Changes to a nanobody against a cyanobacterial CdiI protein

The target was a CdiI immunity protein domain-containing protein from Cyanobacteriota, with this sequence: MTAFLEAFWHGEGIGDGGDLEEALQAYVEVKPDDDDWPAACAAEGAEPRIERFASFEAYLDNEDALEVIPVSAQMIVDALAQRSA

The starting nanobody, numbered sequentially rather than by an antibody scheme, was: QVQLVESGGGMVQPGGSLRLSCAASGFTFSRYMMAWVRRAPGKGPEWVSTISSYRGTTYYADSVKGRFTISRDNAKNTLYLQMNSLKPEDTALYYCARHNYGYGRLFDPGGAYWGQGTQVTVSS

Backbone model:
């Protein structure tokens, strides 16, 4: 069964993935016309985080996330680098 | 304005195939997880399949695994559902849905934006 992950920023969902690497791309793919976008992702109070569920059906059934992963600025930088590779 | 327009429904015999399409407009299609949901006569909505935004990771309800294939073409802003080995119990109105991240889950109020649906009828 494929895991389901949802990415959050400022308490709002901004993307998804089947694993951490995919879900982290949500922060890279949300691209405001703001030169400070990398800093905004890491800004105090933004609280980027990823929630991992056992399956998409677990998510639909409102089961609790198995894991809540705080997202660091470095994780986002690394995800950007992986996208270019 | 978000618009989701389904097409490709019709009448087909058991064992047949259909390909549904959903034309999307009014939003950046490639950034959103997309889903198919169906509503059979006399039943509530049933999730069918979901495809992720970035890599196209796919998820299927047990009732359709191995028979249905979800796909997307981000260049054409189009979501697809290939339905093979159709059964009478697949008869339903099929909706294209865009997931609204963080506003609830797919079936919660405000959790998704929905199309108008396309009818699939599987009968002899």
């Amino acid at each position: 069964m494929t895991a389901f992950l949802e990415a959050f920023w400022h308490g709002e969902g901004i993307g998804d993935g089947g694993d951490l690497e995919e879900a982290l791309q949500a922060y890279v793919e949300v691209k405001p016309d703001d030169d400070d976008w990398p800093a905004a992702c890491a800004a105090e109070g933004a609280e980027p985080r990823i929630e991992r569920f056992a399956s998409f059906e677990a998510y639909l059934d409102n089961e609790d996330a198995l894991e809540v992963i705080p997202v660091s600025a470095q994780m986002i930088v690394d995800a950007l680098a992986q996208r270019s590779a | 304005q978000v618009q989701l327009v389904e097409s490709g429904g019709g009448m087909v015999q058991p064992g047949g195939s259909l390909r549904l399409s959903c034309a999307a407009s009014g939003f950046t299609f490639s950034r959103y997880m997309m889903a198919w949901v169906r509503r059979a006569p006399g039943k509530g909505p049933e999730w069918v399949s979901t495809i992720s935004s970035y890599r196209g990771t796919t998820y299927y309800a047990d009732s359709v695994k191995g028979r249905f294939t979800i796909s997307r073409d981000n260049a054409k802003n189009t979501l697809y559902l290939q339905m093979n080995s159709l059964k009478p119990e697949d008869t339903a109105l099929y909706y294209c849905a865009r997931h609204n991240y963080g506003y609830g889950r797919l079936f919660d109020p405000g959790g998704a934006y929905w199309g108008q649906g396309t009818q699939v009828t599987v009968s002899s």

All structures and binding outcomes here were computed predictions, with designs compared by an interface score, and none was measured.

We began with S53D in CDR2, which was inferior by the score to the starting design. The serine had hydrogen-bonded to target D16 through both backbone and side chain. Aspartate lost those bonds and sat near target D16, E22 and E29, where like charges probably repelled it. The starting design remained the incumbent, our best so far.

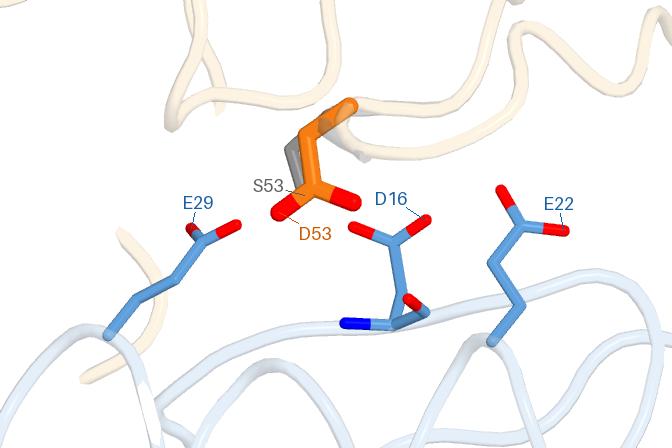
S53D beside target D16, E22 and E29, with the old side chain gray, the new one orange and target residues blue. Throughout, dashed lines are the polar contacts of just the one model drawn; the description keeps to bonds found in a majority of the models.

Y101I, in CDR3, was also inferior. The tyrosine had lain against target E6 and the strand from G13 to D16, hydrogen-bonding to D16. With isoleucine, the binder could not be placed reliably, so we could only suspect that the ring and hydroxyl were missed.

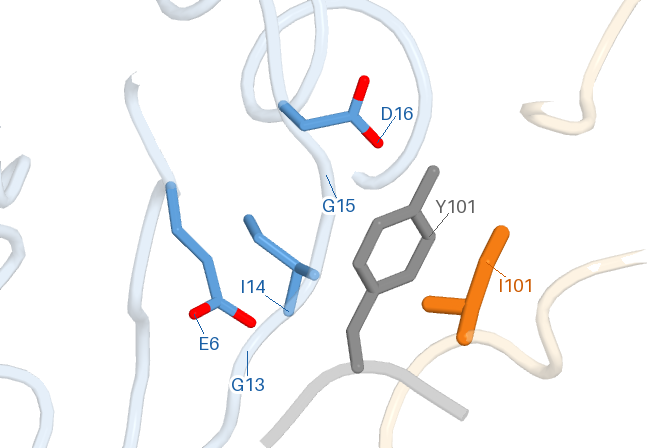
Y101I beside target E6 and G13 to D16.

The score was about level for D108A, and the incumbent stayed. This CDR3 aspartate had only grazed target N62, and alanine made no lasting contact. Some neighboring contacts shifted, but the position seemed peripheral.

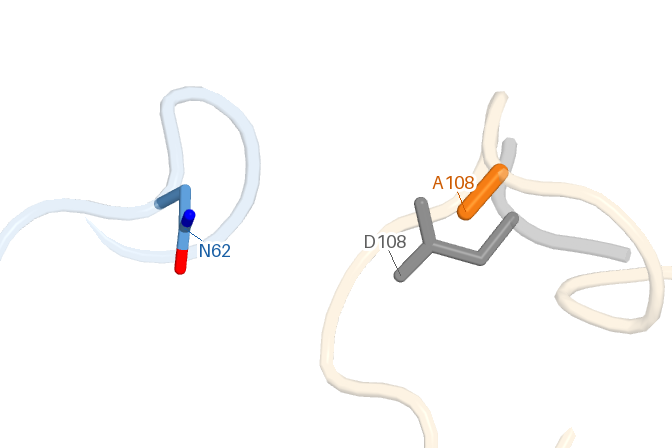
D108A beside target N62.

R55G, back in CDR2, proved superior by the score and became the incumbent. It gave up a salt bridge to target D19 and most of its contact with E22. In exchange, the backbone of binder G56 hydrogen-bonded to target E22, and binder T57 to the backbone of target G18. Glycine's flexibility may have let the loop settle more snugly.

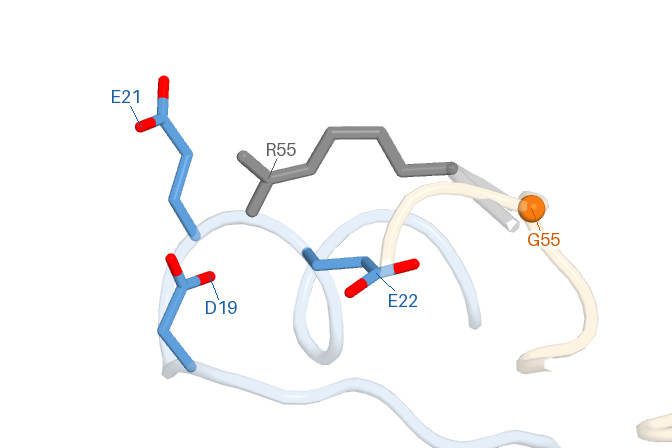
R55G beside target D19, E21 and E22.

On that background, S52Y was far inferior. Serine had hydrogen-bonded to target E22, whereas tyrosine reached the backbone of target A3 and pressed against F4, G17, G18 and F56. The newly gained bonds from binder G56 and T57 disappeared, suggesting that the large ring had displaced the loop.

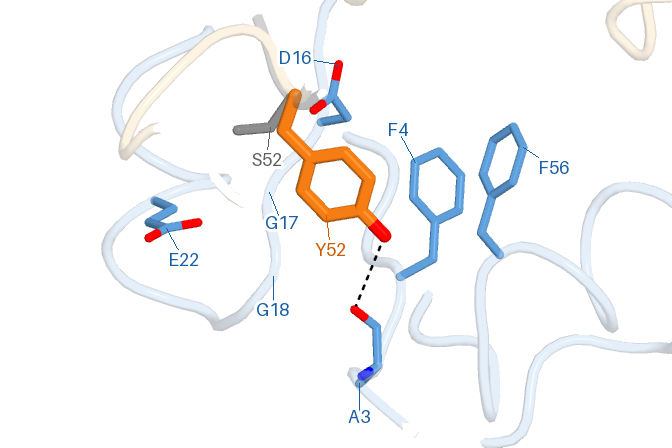
S52Y among target A3, F4, G17, G18, E22 and F56.

The double mutant Y101K+R105H was likewise far inferior by the score. Lysine merely brushed target G13 and I14, without the tyrosine's broad contact or its bond to D16. Histidine, also in CDR3, kept the arginine's hydrogen bond to target N62 and rested against target Y59. The visible loss was at binder position 101, but this pair alone could not apportion the blame.

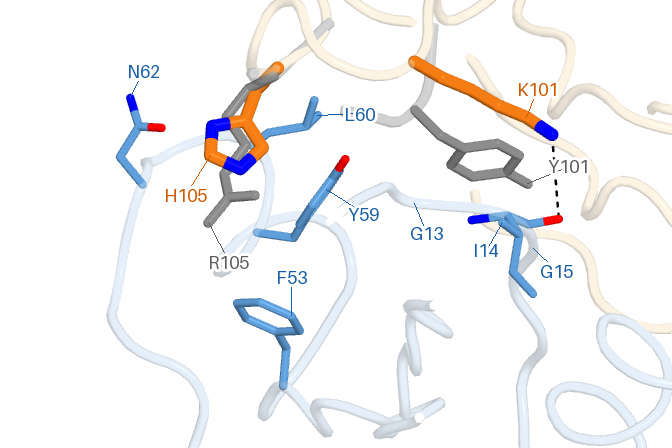
Y101K+R105H with target G13, I14, Y59 and N62.

Next came S52D+G102N, far inferior to the incumbent. The serine had bonded to target E22 and the glycine had lightly touched target G13, but the mutant gave no trustworthy arrangement to compare. Repulsion between aspartate and E22 was plausible, as was crowding from asparagine, and neither change was tested alone.

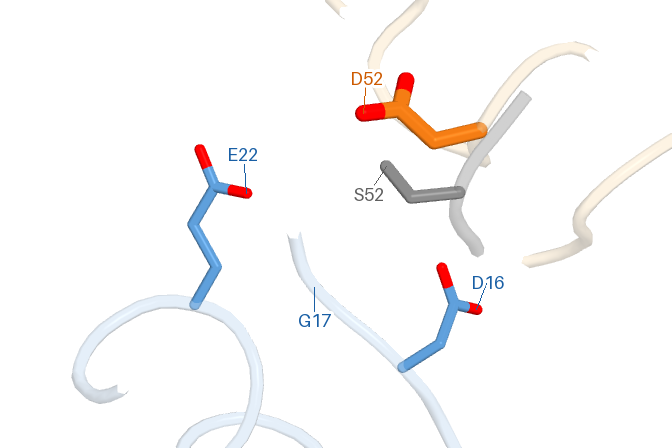
S52D beside target D16, G17 and E22.

By itself, Y101K was inferior by the score. Lysine lay against target G13 and I14 and bonded to the I14 backbone, but gave up the contacts with E6, G15 and D16. A flexible chain apparently covered this strand less well than a flat ring. The setback was smaller than for Y101K+R105H, suggesting that histidine had added a cost in that pair.

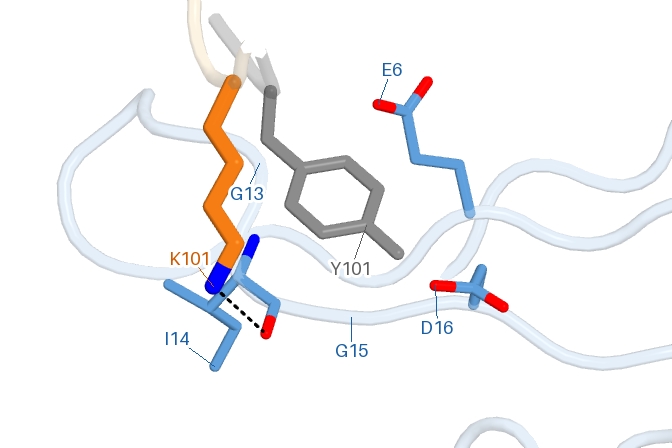
Y101K beside target E6 and G13 to D16.

S30D+Y101W came out far inferior. In CDR1, aspartate lost the serine's faint contact with target E29. Tryptophan covered the same target residues as tyrosine but lacked the hydrogen bond to D16. That missing bond, the larger ring or the added negative charge near an acidic surface could each have contributed.

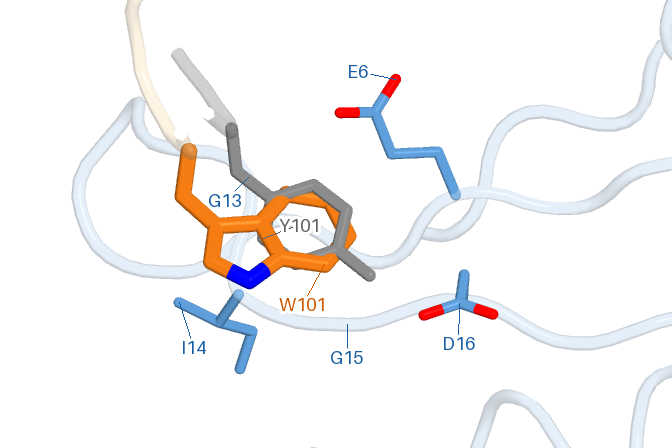
Y101W beside target E6 and G13 to D16.

In CDR2, the score marked T57N as inferior. Asparagine preserved the threonine's hydrogen bond to target E22, but neither its packing against G18 nor its bond to that backbone. Binder S52 and G56 also lost their bonds to E22, so the disturbance appeared to spread along the loop.

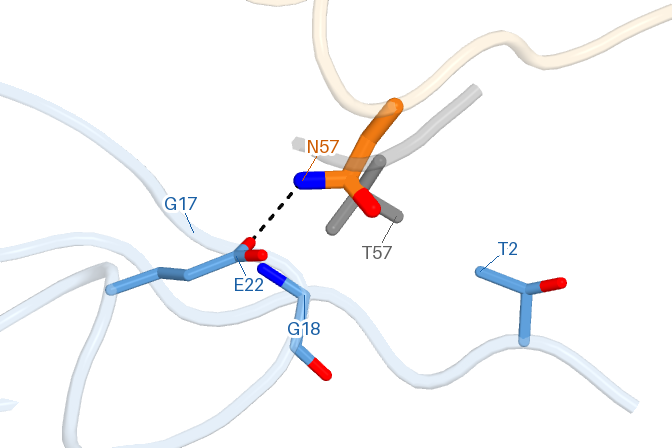
T57N beside target T2, G17, G18 and E22.

T57H was inferior too. Histidine still touched target G18 and bonded to E22, but the bond to the G18 backbone was absent, as was the one from binder Y59 to target A3. New contacts from binder Y103 to target F8 and R49 did not compensate. Both replacements suggested that threonine's compact shape and hydroxyl suited the space between G18 and E22.

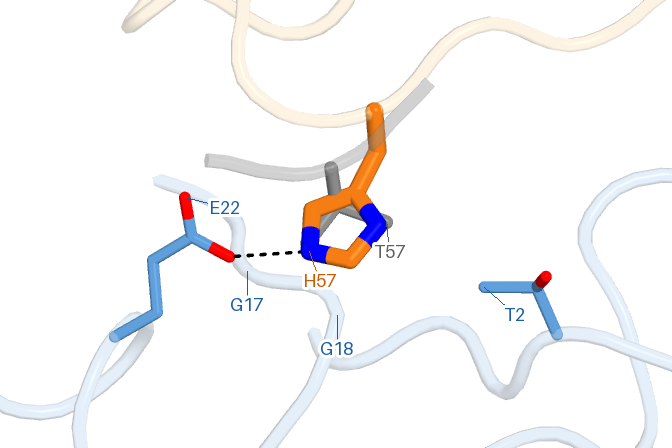
T57H beside target T2, G17, G18 and E22.

With Y54S, the design was superior by the score, and this change joined R55G in the incumbent. Tyrosine had leaned on target E22 and Q25, while serine hydrogen-bonded to E22. A small hydrogen-bond donor probably matched this acidic helix better than an aromatic ring did.

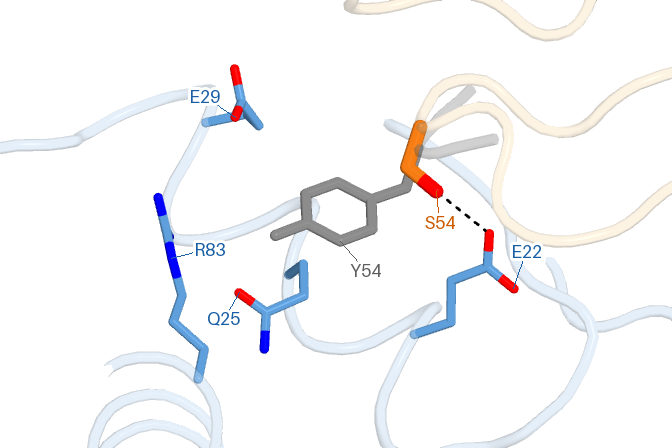
Y54S beside target E22, Q25 and E29.

Against that new incumbent, H99F+Y101L was far inferior. Phenylalanine touched target F56, where histidine had touched target Y59. Leucine only skimmed target G13 and I14 and could not bond to D16. The thin coverage of the strand echoed the lysine mutants, although H99F may have shared responsibility.

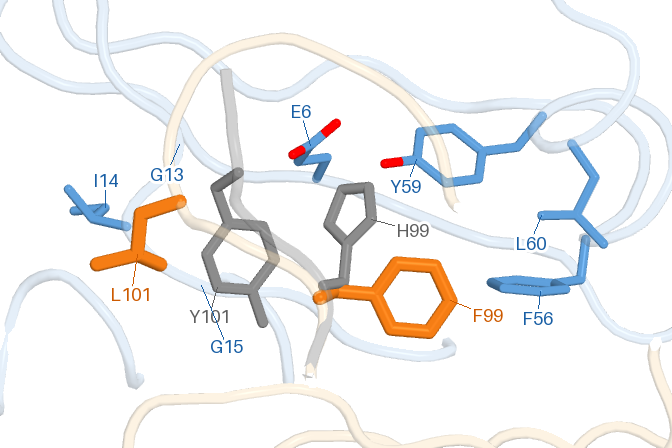
H99F+Y101L with target G13, I14, F56 and Y59.

S53A+G56R was superior by the score, and both changes were carried forward. Alanine kept the backbone hydrogen bond to target D16 while losing the side-chain one. Arginine lay against target E22 in place of the glycine's backbone bond. Its positive charge may have suited the acidic surroundings, but no salt bridge appeared. The contacts did not readily explain the gain, and neither change could be credited alone.

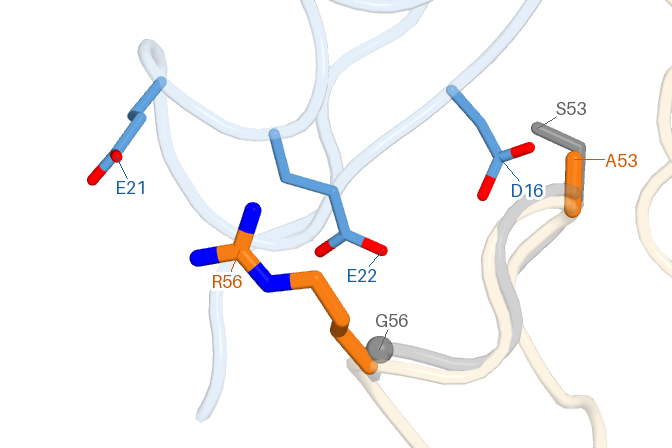
S53A+G56R beside target D16, E21 and E22.

S52K turned out far inferior. The serine's hydrogen bond to target E22 gave way to a model with no dependable placement of the binder. Since tyrosine and, in a pair, aspartate had also fared badly here, a small neutral side chain seemed to matter more than a complementary charge.

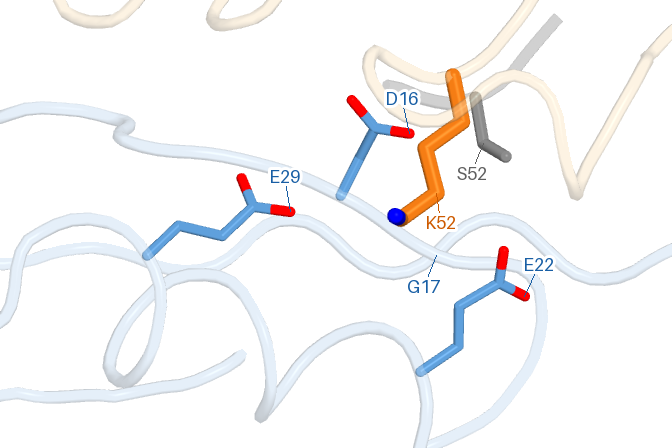
S52K beside target D16, G17, E22 and E29.

R105G left the score essentially unchanged and was not adopted. By then the arginine made only glancing contact with target L60 and N62, and glycine hydrogen-bonded to N62 through its backbone. The long side chain appeared dispensable in this incumbent.

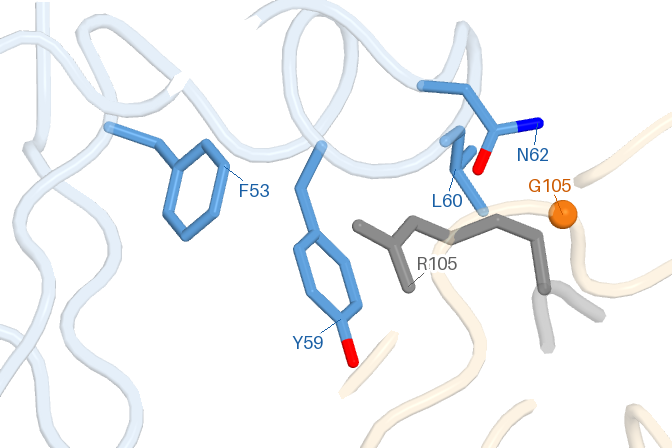
R105G beside target F53, Y59, L60 and N62.

The binder changes Y59W+Y101F were together far inferior by the score. In CDR2, tryptophan retained the contacts with target T2, A3, F4 and F56, adding G17, G18 and a bond to the T2 backbone. Phenylalanine touched only target G13 and I14, and binder G102 lost its backbone bond to target E6. The hydroxyl of Y101 may have anchored CDR3, though a cost from the bulkier tryptophan could not be excluded.

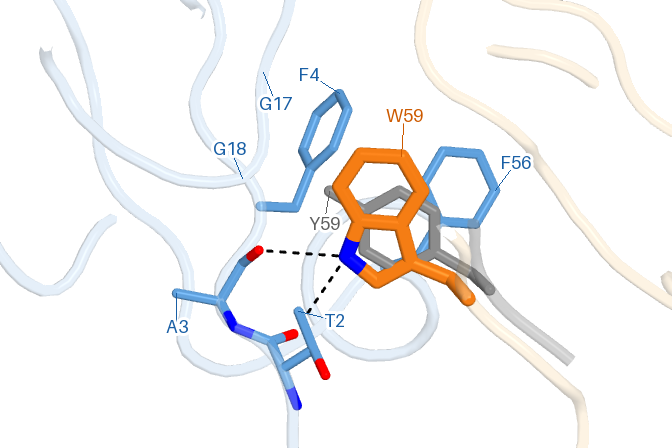
Y59W among target T2, A3, F4, G17, G18 and F56.

The best design overall carried S53A+Y54S+R55G+G56R. It was far superior to the start by the score, and its interface was predicted with confidence. Its sequence was: QVQLVESGGGMVQPGGSLRLSCAASGFTFSRYMMAWVRRAPGKGPEWVSTISASGRTTYYADSVKGRFTISRDNAKNTLYLQMNSLKPEDTALYYCARHNYGYGRLFDPGGAYWGQGTQVTVSS

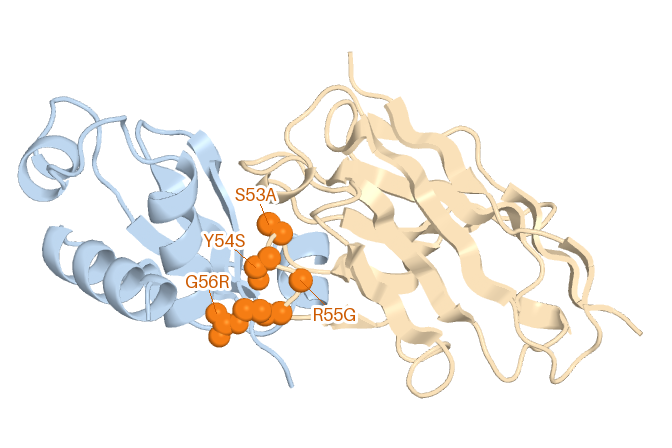
The final complex, with the target pale blue, the binder pale orange and the side chains that differ from the start as orange spheres.

So what did this target want from a binder? Along its strand from G13 to D16, the predictions favored binder Y101, with a flat ring for packing and a hydroxyl for D16. Every mutant that replaced it was inferior. Around target E22 and G18, they favored small hydrogen-bonding side chains at binder S52, S54 and T57, glycine at 55, and A53 paired with R56. Binder M33, W47, T50, Y59 and H99 covered the hydrophobic surface formed by target F4, F56, Y59 and L60, although none was changed alone. Binder positions 105 and 108 each tolerated a much smaller residue.

The predictions argued against bulk or charge at binder position 52, asparagine or histidine at 57, and an acidic residue at 53, facing the target's own acids. They favored keeping the CDR3 tyrosine in place while fitting CDR2 to the acidic patch around target E22.